Antibody variants against an Actinomycetes polyketide cyclase

We start with an antibody Fv whose heavy and light loops rest against a polyketide cyclase from Actinomycetes, across a surface of helices, strands and loops. Every structure and binding effect here is predicted from modelled interfaces, and none is measured.

The target sequence is: MTATRTMQADADIVFNTASDDTRALAWLPPSLRTCEIVVNTDERTLEWRRNDEQCAYLRVEQGGAGTSEVELRLPDDTGGDDALRALEAEVAENFTAG

The starting design is: VH: QVQLQESGPGLVKPSETLSLTCTVSGFSVKDHFLHWVRQAPGKGLEWLGVIQYFGFTAYNTPFTSRLTISVDTSKNQFSLKLSSVTAADTAVYYCARFGLFRDAHWGQGTLVTVSS VL: EIVLTQSPDFQSVTPKEKVTITCRASQSIEGALHWYQQKPDQSPKLLIKHGSTLVSGIPSRFSGSGSGTDFTLTINSLEAEDAATYYCQQLYRYPLTFGQGTKLEIK

The predicted pose of the binder on its target:
């Protein structure tokens, strides 16, 4: 399942927030917490892998005027919109607190 | 194989800047959150700060005015500078890679003594 | 800042006894707590991650439990090589913090 969301923050801030394990409890679906994370900072992608298979995928693209487009692909159901909403809340906290 | 190694002067004079480098192998500094932790002789562990390549840093509160953590992707290294040191900054300094859902990898640590 | 308070600060224990070390957080950290062992002149060694997950290669006599504010490290049958200082670390919010440490010695 693929969910998308426009976030009001630069792509680097969004990607840093999504890749930070310290923030993951707030937004990352629990089933992914045991997966290996593969980070590609140049492409702003995260993969969650189990036994060499991709379980989930996140990509952040720079949008216009301080915005980002975020894509989250999950293995099974429609929880992606809730996860992205929670990530956006973490982005807002990270963006303002620094 | 993931490895981290601290390097730098073991003796620093008071009021000067303590400067350390962590050289890593088995991973790219661009893709991880990287930490400095210190331990004064006979004391507990004290987290100093973290860096992520695209400029995210967080520093422990007592150090916000004196501490700079930086990364050099071309050398696959990250560094610590602590200005205006005193004898209270004498400690073993560790570089580390860790996270809530990840295994921890620590350097062996390096003792820095602040003395005249 | 989230303060972690360990108990006890120091304990002298007999081999084969069960040892319990506690870590109390000043606010809920959910399960975001690591346990480390540190022997003299060595870097910290991760034992338990995320409250209760035993790290590969760590003996099964070590276990972790707890959530929220109260966490426990248990050594079920203490061995001589377990003489060390033990630290909890929270990874819930910056700044990251450690407990003050618990030193275990063997009688």
């Amino acid at each position: 399942m693929t969910a998308t969301r426009t976030m009001q923050a630069d792509a680097d801030i969004v990607f840093n927030t999504a890749s930070d394990d310290t923030r993951a409890l707030a937004w990352l679906p629990p089933s992914l917490r045991t997966c290996e994370i593969v980070v590609n900072t140049d492409e702003r992608t995260l993969e969650w892998r189990r036994n060499d298979e991709q379980c989930a995928y996140l990509r952040v693209e720079q949008g216009g005027a301080g915005t980002s487009e975020v894509e989250l692909r999950l293995p099974d159901d429609t929880g992606g919109d809730d996860a992205l909403r929670a990530l956006e809340a973490e982005v807002a906290e990270n963006f303002t607190a620094g | 194989q993931v490895q981290l190694q601290e390097s730098g002067p073991g003796l620093v004079k008071p009021s000067e800047t303590l400067s350390l480098t962590c050289t890593v192998s088995g991973f790219s500094v661009k893709d991880h959150f990287l930490h400095w932790v210190r331990q004064a002789p006979g004391k507990g562990l004290e987290w100093l700060g973290v860096i992520q390549y695209f400029g995210f840093t967080a520093y422990n509160t007592p150090f916000t005015s004196r501490l700079t953590i930086s990364v050099d992707t071309s050398k696959n290294q990250f560094s610590l500078k602590l200005s205006s040191v005193t004898a209270a900054d004498t400690a073993v300094y560790y570089c580390a890679r860790f996270g809530l859902f990840r295994d921890a990898h620590w350097g062996q640590g390096t003792l820095v003594t602040v003395s005249s | 800042e989230i303060v972690l308070t360990q108990s006890p600060d120091f304990q002298s224990v007999t081999p084969k006894e069960k040892v319990t070390i506690t870590c109390r957080a000043s606010q809920s950290i959910e399960g975001a707590l690591h346990w480390y062992q540190q022997k003299p002149d060595q870097s910290p060694k991760l034992l338990i991650k995320h409250g209760s997950t035993l790290v590969s290669g760590i003996p099964s006599r070590f276990s972790g439990s707890g959530s929220g504010t109260d966490f426990t490290l248990t050594i079920n049958s203490l061995e001589a090589e377990d003489a060390a200082t033990y630290y909890c670390q929270q990874l819930y919010r910056y700044p990251l913090t450690f407990g003050q440490g618990t030193k275990l010695e063997i009688k």

Numbering runs sequentially along each chain, not by an antibody scheme, and binder residues are labelled heavy or light. In CDR-H1, heavy K30 pairs with target D42, heavy D31 meets target V39 and T41, and heavy F33 covers target N16, S19 and D20. In CDR-H2, heavy F54 and F56 reach target D12 and N16, respectively. Heavy L100, F101 and R102 of CDR-H3 gather around target D21, while light Y92 touches target L25 and light Y94 meets target D20 and T22. We compare each step with the parent sequence, the best design so far.

We begin in CDR-H3, where heavy G99->E is predicted to weaken binding greatly. The glycine only grazes target D21, and with glutamate there the antibody cannot be placed reliably. A side chain may simply not fit, and an acid beside an aspartate could add to the trouble.

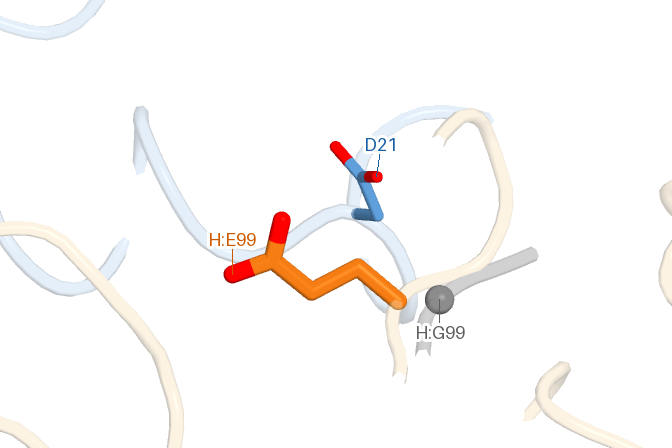
Heavy G99->E beside target D21, with the old residue in gray, the new one in orange and the target's residues in blue. The close-ups each come from a single predicted structure, whose polar contacts are dashed; the discussion ignores those that don't recur across predictions.

Introducing heavy F101->P is expected to lower binding sharply. The phenylalanine lies against target D21, A24, L25 and R33, and its backbone hydrogen-bonds to D21. The variant has no dependable modelled arrangement, but proline removes the aromatic ring and constrains the backbone, so both kinds of contact could suffer.

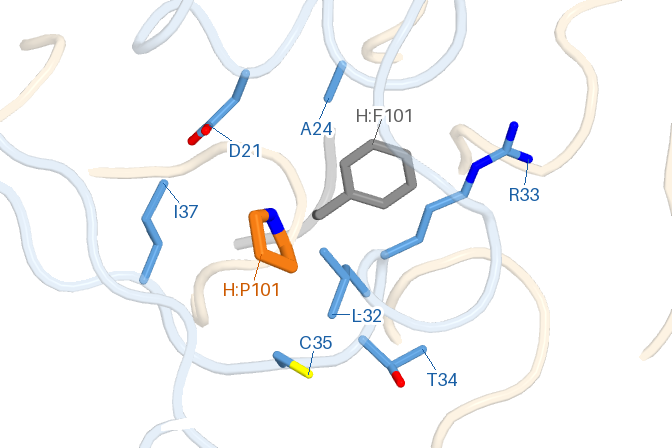
Heavy F101->P, with target residues including D21, A24 and R33.

Carrying heavy R102->N, the binder is predicted to bind far worse than the parent sequence. Arginine forms a salt bridge with target D21 and a hydrogen bond to the backbone of target S19. Where the variant sits is uncertain, though a short, neutral asparagine cannot supply that charge pair.

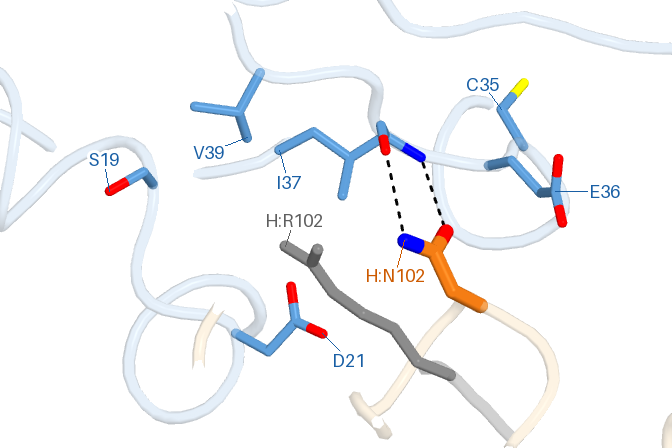
Heavy R102->N, with target residues including S19, D21 and I37.

Now consider heavy F101->R, which greatly worsens computed binding. A positive charge might seem suited to target D21, yet no convincing complex emerges. The ring it replaces also touches the nonpolar A24 and L25 and the positive R33 of the target. Together with proline, this suggests that the site prefers a hydrophobic ring.

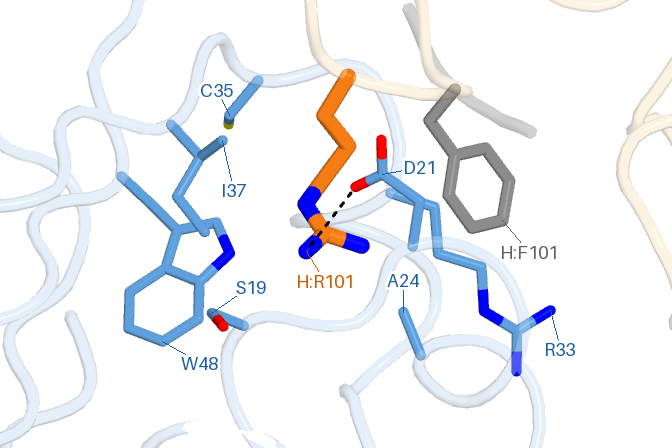
Heavy F101->R, with target residues including D21, A24, R33 and I37.

Back at the glycine, heavy G99->R severely weakens predicted binding. The faint contact with target D21 gives way to a complex too uncertain to interpret. Since both charges fare badly, limited room or a need for glycine's flexibility looks a likelier cause than electrostatics.

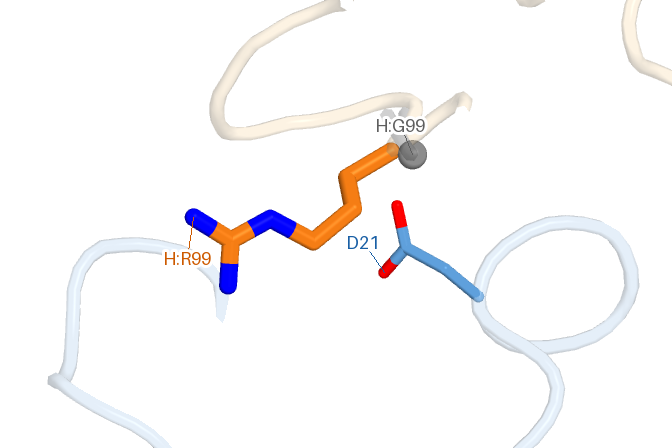
Heavy G99->R beside target D21.

Introducing heavy R102->L is expected to lower binding steeply. Leucine keeps some hydrocarbon bulk, but its side chain can neither pair with target D21 nor hydrogen-bond to target S19. The antibody's placement is again unresolved, and bulk alone appears insufficient.

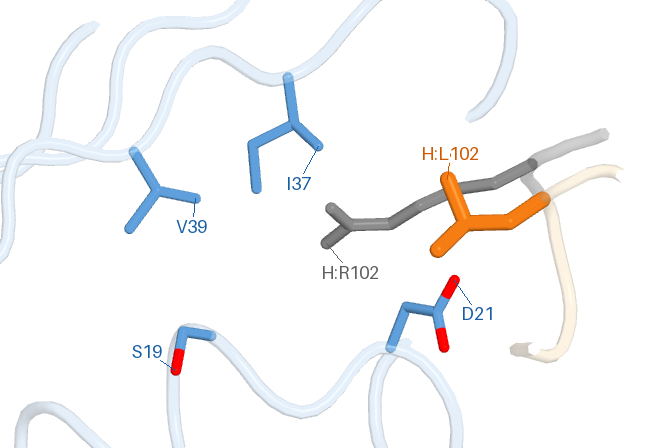
Heavy R102->L among target S19, D21, I37 and V39.

With light Y94->F in CDR-L3, the binder is modelled as binding far worse than the parent sequence. Tyrosine rests against target D20 and T22 and hydrogen-bonds to D20. Phenylalanine lacks only the hydroxyl, yet the variant finds no trustworthy position on the target. We can infer that this hydrogen bond matters a good deal.

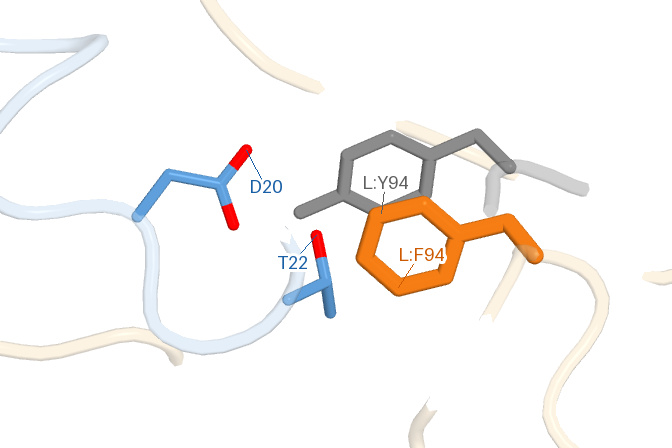
Light Y94->F beside target D20 and T22.

Consider heavy D31->N in CDR-H1, which improves predicted binding. Like aspartate, asparagine leans on target V39 and hydrogen-bonds to both the backbone and side chain of target T41. Elsewhere, heavy F33 loses its contact with target N16, so the contacts do not explain the gain. Removing a negative charge near an acidic surface may help. We carry this mutation forward in the parent sequence.

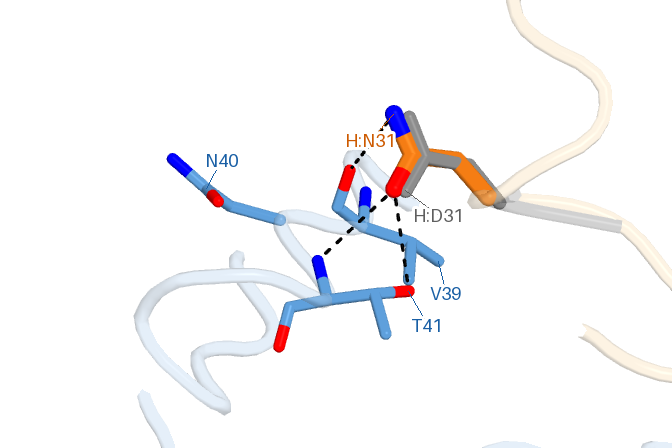
Heavy D31->N alongside target V39, N40 and T41.

In CDR-H3 again, heavy G99->T is predicted to weaken binding greatly. Threonine is neutral and fairly small, but putting it beside target D21 also leaves the complex ill-defined. That supports the idea that this position needs glycine's tiny size or its backbone freedom.

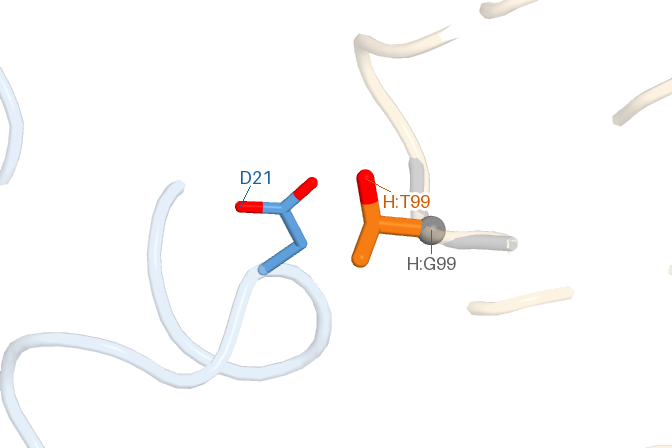
Heavy G99->T near target D21, with the variant laid onto the earlier design's pose.

Introducing heavy F54->D in CDR-H2 is expected to lower binding by a wide margin. In the parent sequence, the ring lies against target D12. We have no reliable geometry for the variant, but it plausibly trades a broad packing surface for repulsion between acids.

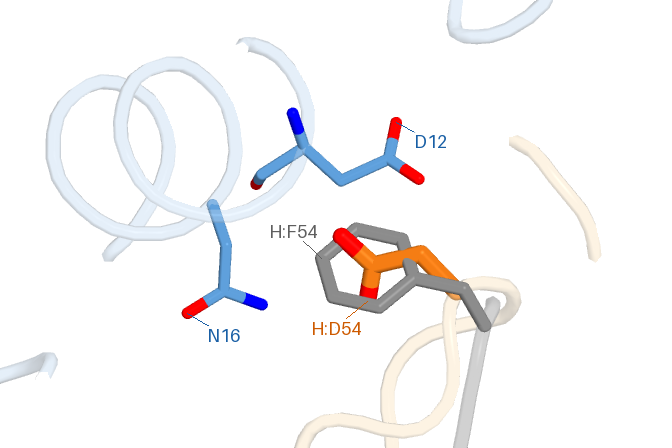
Heavy F54->D near target D12 and N16.

Carrying heavy F33->K in CDR-H1, the binder is predicted to bind much worse than the parent sequence. Phenylalanine covers target S19 and D20, whereas lysine keeps only D20. Heavy Q52 gains a hydrogen bond to target S19, but heavy R102 loses its bond to that residue's backbone, and heavy F101 loses both its packing and its backbone hydrogen bond with target D21. The ring thus seems to help seat CDR-H3.

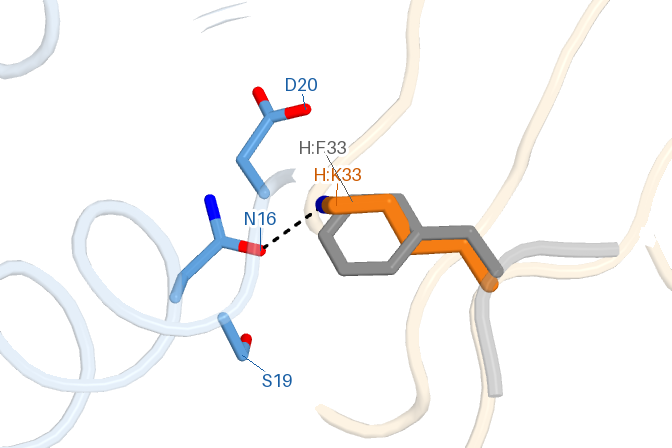
Heavy F33->K with target N16, S19 and D20.

Take heavy R102->E, which makes computed binding far worse. The salt bridge to target D21, the hydrogen bond to target S19 and a contact with target I37 all disappear, leaving a negative charge close to D21. Amide, hydrocarbon and acid all fall short here, which points to a need for arginine's charge and reach.

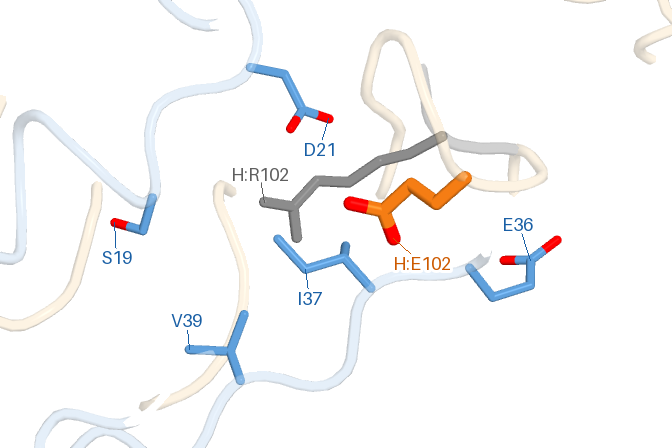
Heavy R102->E, with target residues including S19, D21 and I37.

In CDR-H2, heavy Q52->M strengthens predicted binding. Glutamine brushes target N16, S19 and T41, and methionine keeps those faint contacts while also skimming target F15 and V39. A flexible, nonpolar side chain may suit these hydrophobic neighbours, although such light contacts make the explanation tentative. The mutation joins heavy N31 in the parent sequence.

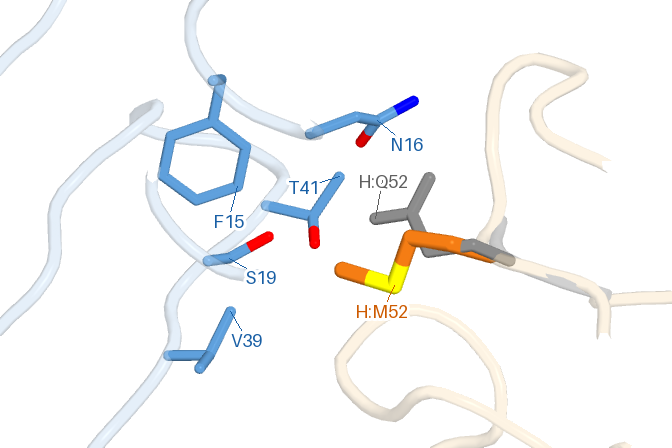
Heavy Q52->M among target F15, N16, S19, V39 and T41.

Introducing light I29->Y in CDR-L1 is expected to leave binding about the same. Either residue is only just within reach of target L25, and the neighbouring light E30 loses its contact with L25 at no clear cost. The position appears peripheral, and the parent sequence keeps isoleucine.

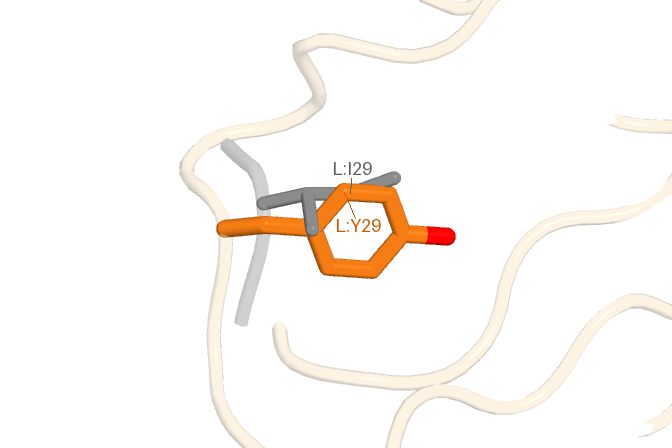
Light I29->Y, with no target residue close enough to be drawn.

Carrying heavy Y53->L in CDR-H2, the binder is predicted to bind better than the parent sequence. Tyrosine rests on target T41. Leucine keeps that contact, adds target F15 and N16, and hydrogen-bonds through its backbone to N16. Around it, heavy F33 regains target N16, heavy F54 reaches target F15, and heavy F56 reaches target D12. The smaller side chain may let the loop settle closer, and we keep it.

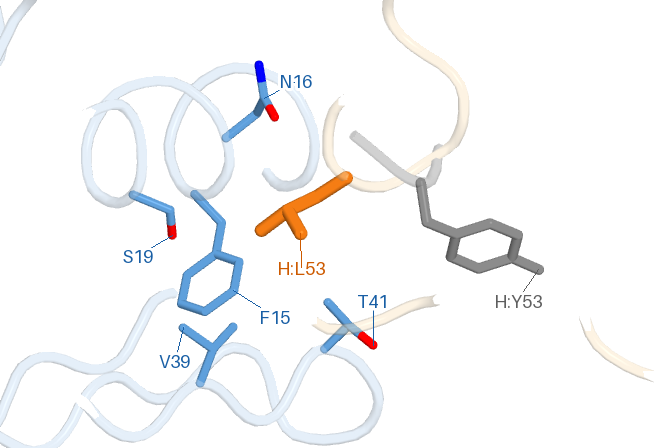
Heavy Y53->L among target F15, N16, S19, V39 and T41.

The best design from these steps carries heavy D31->N/Q52->M/Y53->L. Its predicted binding is far better than that of the starting design, and its interface is modelled with confidence.

Its sequence is: VH: QVQLQESGPGLVKPSETLSLTCTVSGFSVKNHFLHWVRQAPGKGLEWLGVIMLFGFTAYNTPFTSRLTISVDTSKNQFSLKLSSVTAADTAVYYCARFGLFRDAHWGQGTLVTVSS VL: EIVLTQSPDFQSVTPKEKVTITCRASQSIEGALHWYQQKPDQSPKLLIKHGSTLVSGIPSRFSGSGSGTDFTLTINSLEAEDAATYYCQQLYRYPLTFGQGTKLEIK

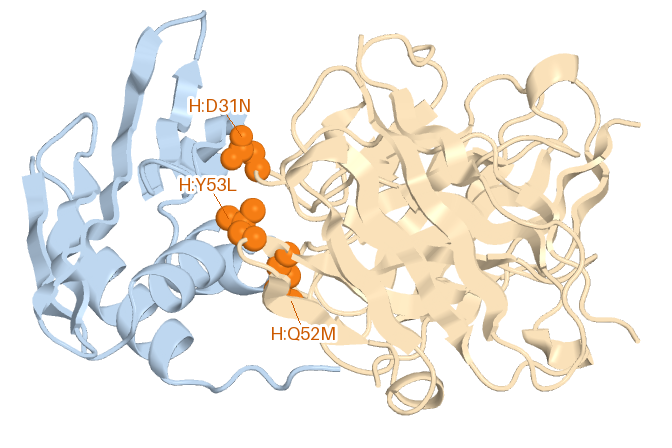
The whole final complex, with the target in pale blue, the binder in pale orange and the side chains of heavy D31->N/Q52->M/Y53->L as orange spheres.

So what does this target want? Around target S19, D20 and D21, the predictions favor glycine at heavy 99, aromatic rings at heavy 33 and 101, arginine at heavy 102 for the salt bridge, and tyrosine at light 94 for its hydroxyl. Toward target D12, F15 and N16, they favor a hydrophobic CDR-H2, with methionine at heavy 52, leucine at heavy 53 and phenylalanine at heavy 54. Beside target T41, they prefer a neutral hydrogen-bonding amide at heavy 31. They argue against adding a side chain at heavy 99, putting proline at heavy 101, or placing acids next to target D12 and D21. And acidic as this surface is, they disfavor trading the rings at heavy 33 and 101 for positive charges.